# Reviewing nanobody designs against an HTH domain-containing protein

The target is a helix-turn-helix (HTH) domain-containing protein from Enterobacterales, and the sequence may represent just one domain. The site is mostly helical, mixing charged and nonpolar side chains.

Target sequence: MASRRKSELEQMVIEVLKRSKEPLSLLKITEKIIEVAPSLLRGATPSNSLYSIIYKREKRREADGDAAVFLRLNKGRLVYYTLADKKK

Starting binder, a 122-residue nanobody: QVQLVESGGGVVQAGGSLRLSCAASGSSFDIIYAAWYRQAPGNVRRLVAAISISNDLPNYEDSVRGRFTISRDNAENTVSLQMNSLKPEDTAIYYCNVVYADGDTGEIGSSWGQGTQVTVSS

The two are predicted to dock like this:
């Protein structure tokens, strides 16, 4: 099960993406979270930690039959994230 | 910009209680995450408790779970930390942190309080 800190981290990712005018790379999301809430992302490899949490939580939603929260966009080798329902 | 005013720190005997308060003020903003951190002498600042807008279930450092309660009052834009069963190792400077969305620009920013000393004597 994900820790409450991991749930708070995912919620922060959602808030960052909700307020961005464009999809963001994982690096850009990581930089913003470190700027505003550094204790949510500690360690030597913060963007890898963020990727792992997003991946695990989406896998859990898939397993539970819940809708995805994030939309992953590929542009060549680059990967960007936005919210699955941001088109509202 | 959001300004924070902290209160409630002080000196207390082991086993006692304190309530910290953090009032956020400013023009048009939404609080999206609030937290209390602490820094003991010679140590880095560490998360104690946090609460977010999407999930009112709080998160606690293991050493304070069951003794500390974080809460927020959205009407007053206030975040509080009730600290019970205090121990000497809880002695630290406590800092309030608020992550907010600017109501005019939508940008995410953060503010920190100045810190309030909590001293627990044995």
């Amino acid at each position: 099960m994900a820790s409450r800190r991991k749930s708070e981290l995912e919620q922060m990712v959602i808030e960052v993406l909700k307020r961005s005018k464009e999809p963001l790379s994982l690096l850009k999301i990581t930089e913003k979270i470190i700027e505003v809430a550094p204790s949510l992302l500690r360690g030597a490899t913060p963007s890898n930690s963020l990727y792992s949490i997003i991946y695990k939580r989406e896998k859990r939603r898939e397993a539970d039959g819940d809708a995805a929260v994030f939309l992953r966009l590929n542009k060549g080798r680059l990967v960007y994230y936005t919210l699955a329902d941001k088109k509202k | 910009q959001v300004q924070l005013v902290e209160s409630g720190g002080g000196v207390v005997q082991a086993g006692g209680s304190l309530r910290l308060s953090c009032a956020a003020s400013g023009s048009s903003f939404d609080i999206i995450y609030a937290a209390w951190y602490r820094q003991a002498p010679g140590n880095v600042r560490r998360l104690v408790a946090a609460i977010s807008i999407s999930n009112d279930l709080p998160n606690y450092e293991d050493s304070v779970r069951g003794r500390f309660t974080i809460s927020r009052d959205n009407a007053e834009n206030t975040v509080s930390l009730q600290m019970n069963s205090l121990k000497p190792e809880d002695t630290a400077i406590y800092y309030c942190n608020v992550v907010y969305a600017d109501g005019d620009t939508g940008e995410i920013g953060s503010s920190w309080g100045q810190g309030t000393q909590v001293t627990v004597s044995s």

Numbering is sequential along each chain rather than by an antibody scheme. All structures and outcomes here are computed, not measured. Each design is compared with its parent, the best design up to that point.

## 1. S52M and G109M

With S52M and G109M in place, predicted binding rises sharply. In CDR2, Ser52 only grazes target Gln11, whereas the longer methionine lies against target Glu8, Gln11 and Met12. CDR3 position 109 stays marginal to target Val36. The contacts point to Met52, though neither substitution is tested alone. Both carry forward.

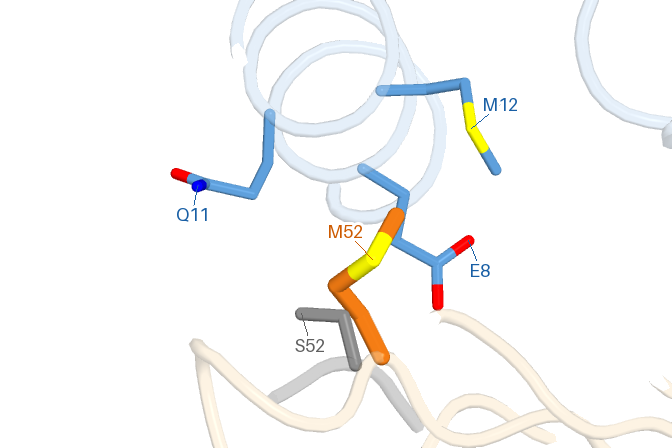
S52M beside target Glu8, Gln11 and Met12, with the old side chain gray, the new one orange and the target blue. In every panel, a dashed line is a polar contact in that particular model; only those that persist from model to model count as bonds in the text.

## 2. Y33F, I108L and M109D

In silico, Y33F, I108L and M109D together should lower affinity. CDR1 Phe33 lacks the hydroxyl that hydrogen-bonds to target Ser39, CDR3 Leu108 loses target Val36, and Asp109 brings negative charge near target Glu35. Any of these could contribute, and the parent stays.

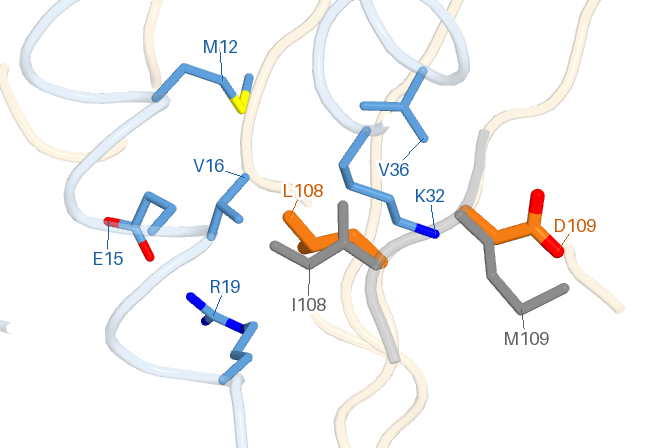
I108L and M109D with target Val16, Arg19, Lys32 and Val36.

## 3. S54W

Engineered into the parent, S54W loosens predicted binding greatly. CDR2 Ser54 hydrogen-bonds to target Gln11; tryptophan keeps the contact but loses the bond. A small polar group seems to suit this spot, and serine stays.

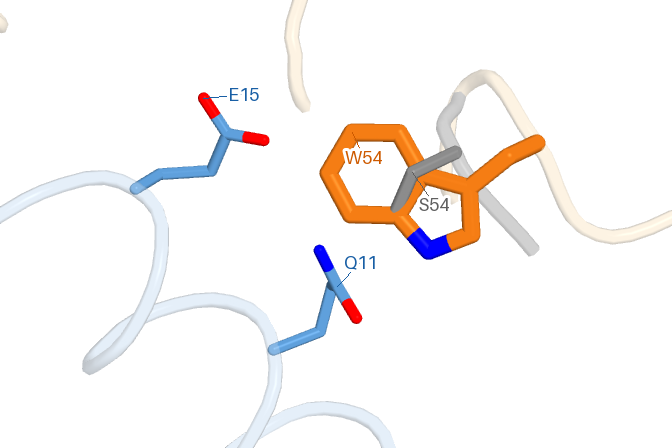
S54W with target Gln11 and Glu15.

## 4. A50R

With A50R, the binder's modelled hold tightens. CDR2 Ala50 scarcely reaches target Glu8. Arginine forms a salt bridge with it, hydrogen-bonds to target Ser39 and rests against target Leu40, while binder Asp30 pairs with target Arg19. Arginine's reach and charge apparently outweigh losses elsewhere, including binder Tyr33's bond to Ser39. This becomes the parent.

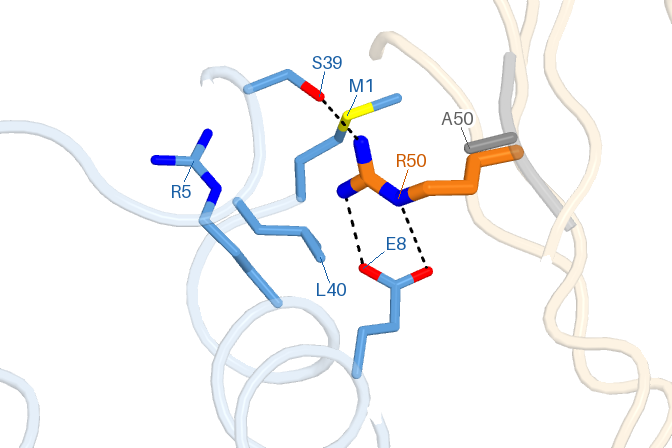
A50R with target Glu8, Ser39 and Leu40.

## 5. I32L

For the I32L variant, binding is predicted to deteriorate. CDR1 Ile32 touches target Met12 and Glu15, but leucine keeps only Glu15, and binder Ile108 also loses Met12. Moving the side chain's branch may disturb packing around that methionine. Ile32 stays.

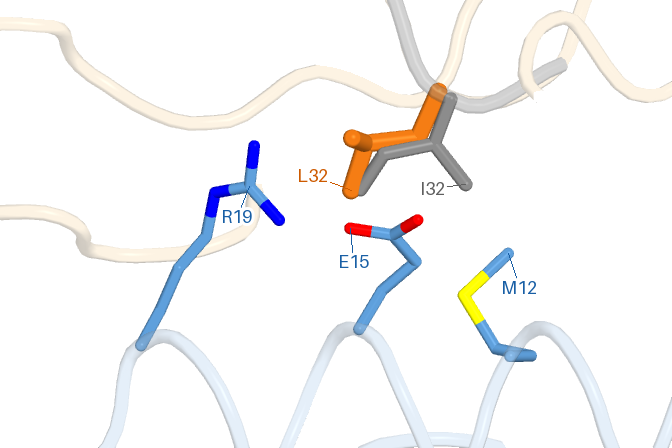
I32L with target Met12, Glu15 and Arg19.

## 6. Y33L, N55Q and D56N

If Y33L, N55Q and D56N are tested together, they are expected to come out ahead of the parent. Position 33 trades target Ala37 and Leu40 for Met12. In CDR2, Asn55 has no lasting contact, whereas the longer glutamine hydrogen-bonds to the side chain and backbone of target Ser7 and touches target Gln11. Position 56 remains uninvolved. The credit cannot be divided, and all three carry forward.

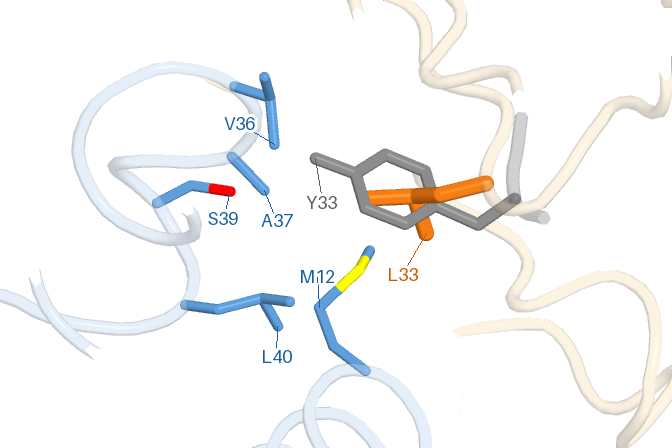
Y33L with target Met12, Ala37 and Leu40.

## 7. L33R, R50P and I108L

With L33R, R50P and I108L in place, computed binding falls steeply. Proline gives up Arg50's links to target Glu8's charge, Ser39 and Leu40. Arg33 takes over the salt bridge but leaves target Met12, and Leu108 loses target Val36. Relocating the charge does not rescue this combination, so the parent stands.

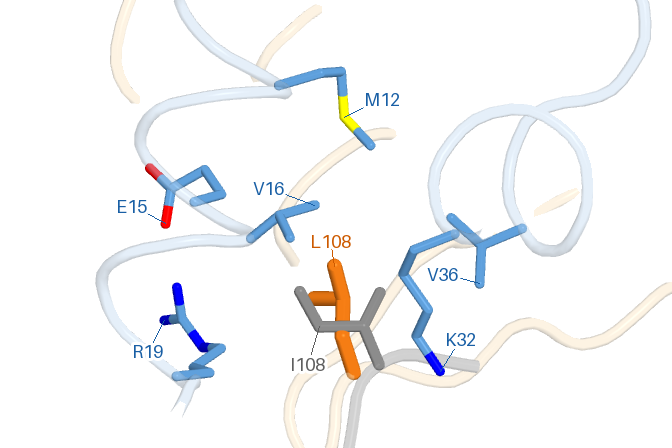
I108L with target Val16, Arg19, Lys32 and Val36.

## 8. S54N and S110G

In silico, S54N with S110G should lower affinity. Asn54 loses the hydrogen bond to target Gln11, and neighboring Gln55 loses one to target Ser7. In CDR3, glycine gives up most of Ser110's contact with target Val36. Either substitution could be responsible; neither is kept.

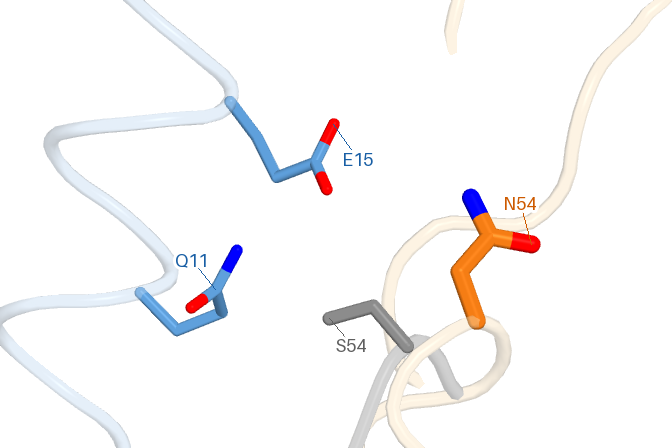
S54N with target Gln11 and Glu15.

## 9. I32K, V99M and G106I

Engineered into the parent, I32K, V99M and G106I loosen predicted binding greatly. The binder docks differently: Lys32 leaves target Met12, Glu15 and Arg19 to pair with target Glu31, and CDR3 Met99 exchanges target Val36 for Ile34 and Leu41. Ile106 only brushes target Leu27. The shift obscures individual effects, and the parent stays.

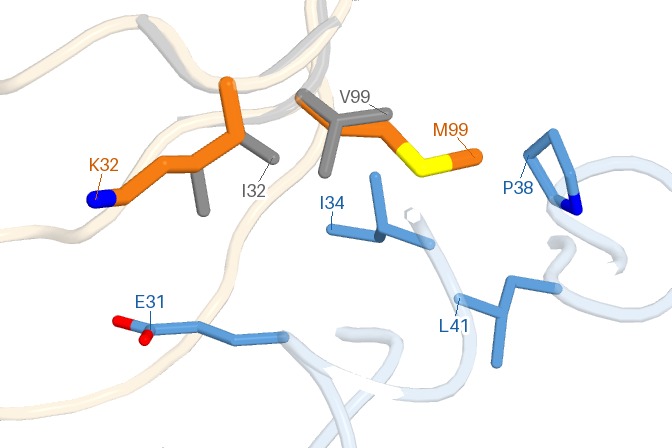
I32K and V99M with target Glu31, Ile34 and Leu41, the old binder laid onto the new pose.

## 10. I108L

With I108L alone, the modelled hold loosens. Leucine retains target Val16, Arg19 and the backbone hydrogen bond to target Lys32, but again misses target Val36. A new salt bridge from binder Glu107 to Lys32 does not compensate. Isoleucine's shape seems better able to span both valines, and it stays.

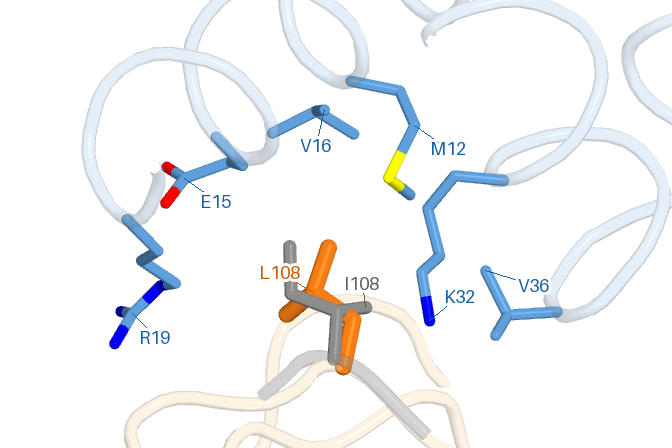
I108L with target Val16, Arg19, Lys32 and Val36.

## 11. S54Q and N59R

For the S54Q and N59R variant, binding is predicted to deteriorate. Gln54 loses the bond to target Gln11. CDR2 Asn59 hydrogen-bonds to target Glu8 and the backbone of target Met1, and touches target Arg4; arginine retains only Glu8, now through a salt bridge. The added charge pair does not offset the combined losses, and the parent stands.

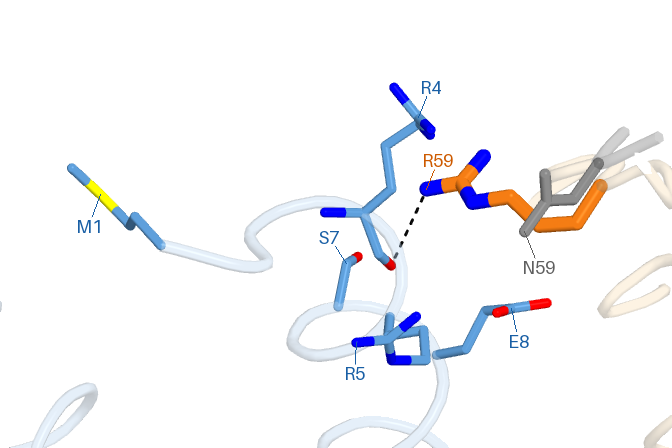
N59R with target Met1, Arg4 and Glu8.

## 12. R50K and A101K

If R50K and A101K are tested, they are expected to come out far behind the parent. No reliable complex emerges, so contacts cannot explain the result. Lys50 keeps the charge but lacks arginine's broad hydrogen-bonding group, while CDR3 Lys101 would put positive charge where alanine meets target Arg19. Both are dropped.

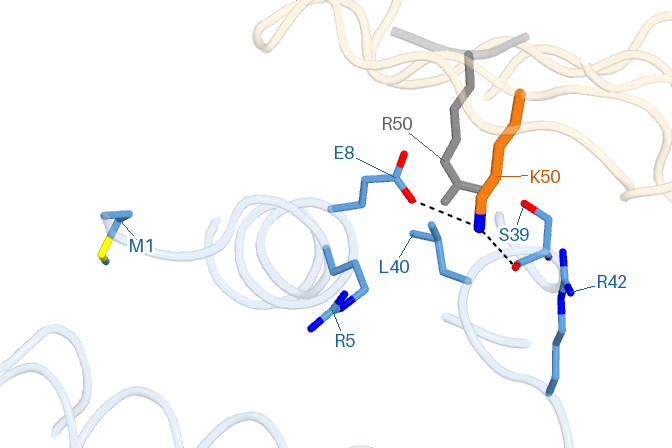
R50K with target Glu8, Ser39 and Leu40.

## 13. P58L

With P58L in place, predicted binding falls. The backbone of CDR2 Pro58 hydrogen-bonds to target Arg4, which leucine only skims. Binder Gln55 also loses a bond to target Ser7. Proline's rigidity may keep the loop aligned, and it stays.

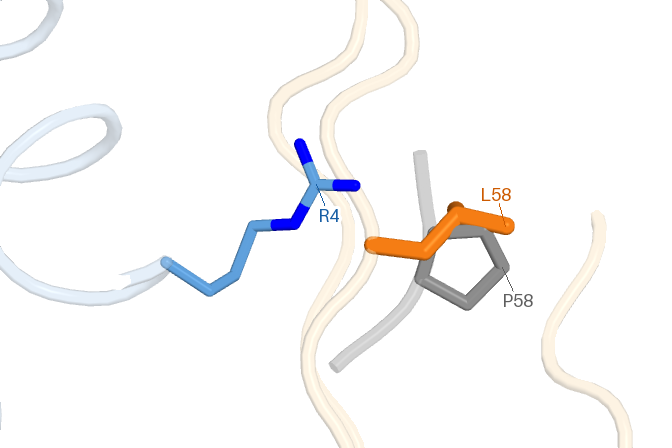
P58L beside target Arg4.

## 14. I32K and S110A

In silico, I32K with S110A should lower affinity substantially. Lys32 forms a salt bridge with target Glu15, but loses target Met12 and sits near the like charge of target Arg19. Binder Ser54 also loses its bond to target Gln11. Ala110 still contacts target Val36, making lysine the likelier cause, though it is not isolated. Neither is kept.

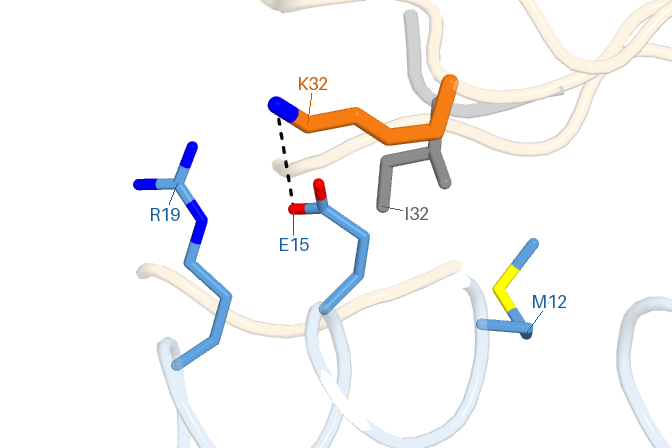
I32K with target Met12, Glu15 and Arg19.

## 15. I32V, R50A and A101S

Engineered into the parent, I32V, R50A and A101S loosen predicted binding greatly. The modelled placement is too uncertain for contacts to explain why. The substitutions shorten the side chain at target Met12, remove the charge facing target Glu8 and add polarity beside target Arg19. The parent stays.

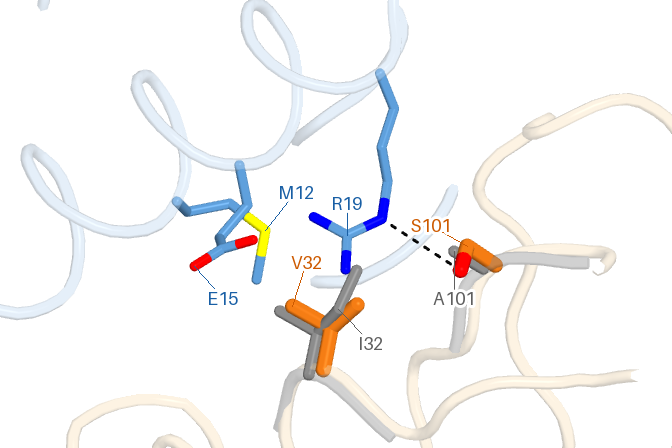
I32V and A101S with target Met12, Glu15 and Arg19.

## 16. R50A, M52S and Q55N

With R50A, M52S and Q55N, the modelled hold loosens drastically, leaving no dependable pose to inspect. These reversions shorten the CDR2 side chains that reach target Ser7, Glu8, Gln11 and Met12 in the parent. That supports their value as a group, and the longer residues stay.

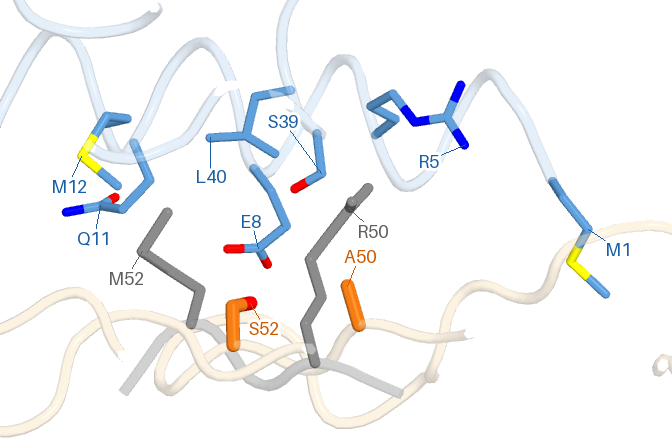
R50A and M52S with target Glu8, Gln11, Met12, Ser39 and Leu40.

## 17. L33F

For the L33F variant, binding is predicted to deteriorate. Phenylalanine contacts target Leu40 instead of target Met12, much as the earlier tyrosine does alongside Arg50. Covering Met12 appears more useful in this parent, so leucine stays.

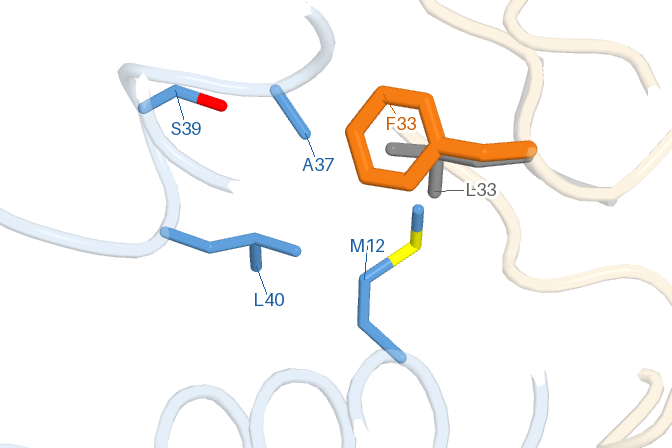
L33F with target Met12 and Leu40.

## 18. D30F and I32L

If D30F and I32L are tested, they are expected to come out about level with the parent. CDR1 Asp30 is now marginal to target Arg19, and phenylalanine makes no lasting contact. Leu32 loses Arg19 but keeps target Glu15 and, unlike in design 5, Met12, which may explain why it is tolerated here. The parent is retained.

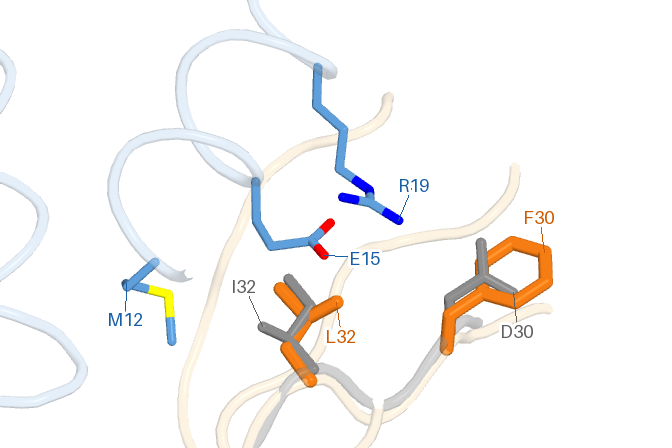
I32L and D30F with target Met12, Glu15 and Arg19.

## 19. I108R

With I108R in place, predicted binding falls sharply, and no credible pose remains to show the cause. Arginine would put a long, charged side chain between target Val16 and Val36, near the positive Arg19 and Lys32, a plausible mismatch. Isoleucine stays.

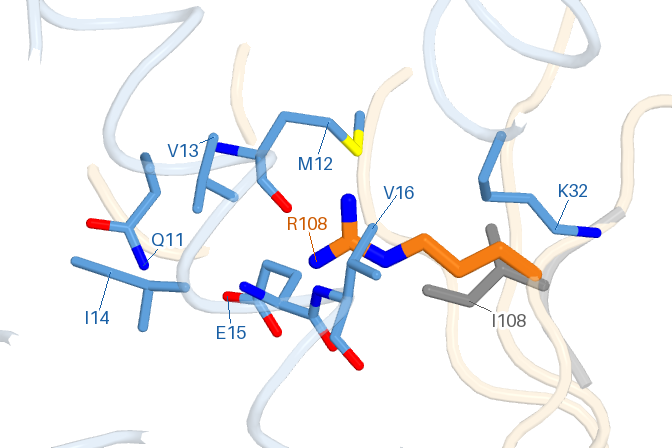
I108R near target Glu15, Val16 and Lys32, the variant laid onto the parent's pose.

## What this target wants

Design 6 is the best overall, with a confidently modelled interface and predicted binding far better than the start. It carries Y33L, A50R, S52M, N55Q, D56N and G109M.

Final sequence: QVQLVESGGGVVQAGGSLRLSCAASGSSFDIILAAWYRQAPGNVRRLVARIMISQNLPNYEDSVRGRFTISRDNAENTVSLQMNSLKPEDTAIYYCNVVYADGDTGEIMSSWGQGTQVTVSS

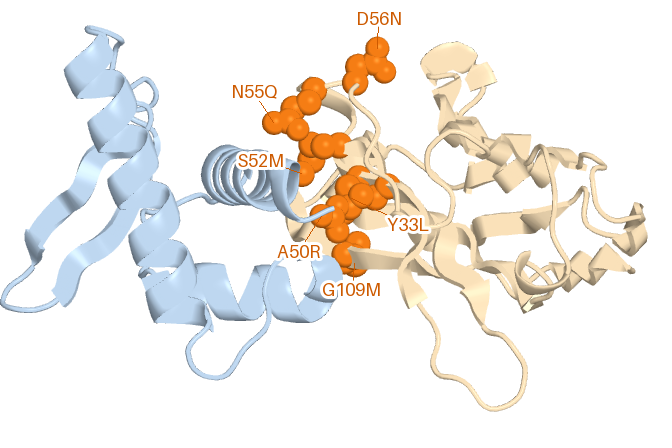
The final complex, with the target pale blue, the binder pale orange and side chains that differ from the start as orange spheres.

The predictions favor aliphatic side chains over the target's nonpolar patch: binder Ile32, Leu33 and Met52 around target Met12, and binder Ile108 spanning target Val16 and Val36, with Val99 and Ser110 alongside.

At the polar end, they favor binder Arg50 reaching target Glu8 and Ser39, a small Ser54 bonding to target Gln11, and Gln55 reaching target Ser7. Binder Pro58 and Asn59 engage the target's N-terminus. Positions 56 and 109 show little direct role.

Predicted binding is poorer with larger residues at binder position 54, phenylalanine at 33, leucine at 58 or 108, and any replacement tried for Arg50. Designs with positive charge at 32, 101 or 108, near target Arg19, fare especially badly, though only I108R is tested alone. A new salt bridge appears to be a poor trade when it costs existing packing or hydrogen bonds.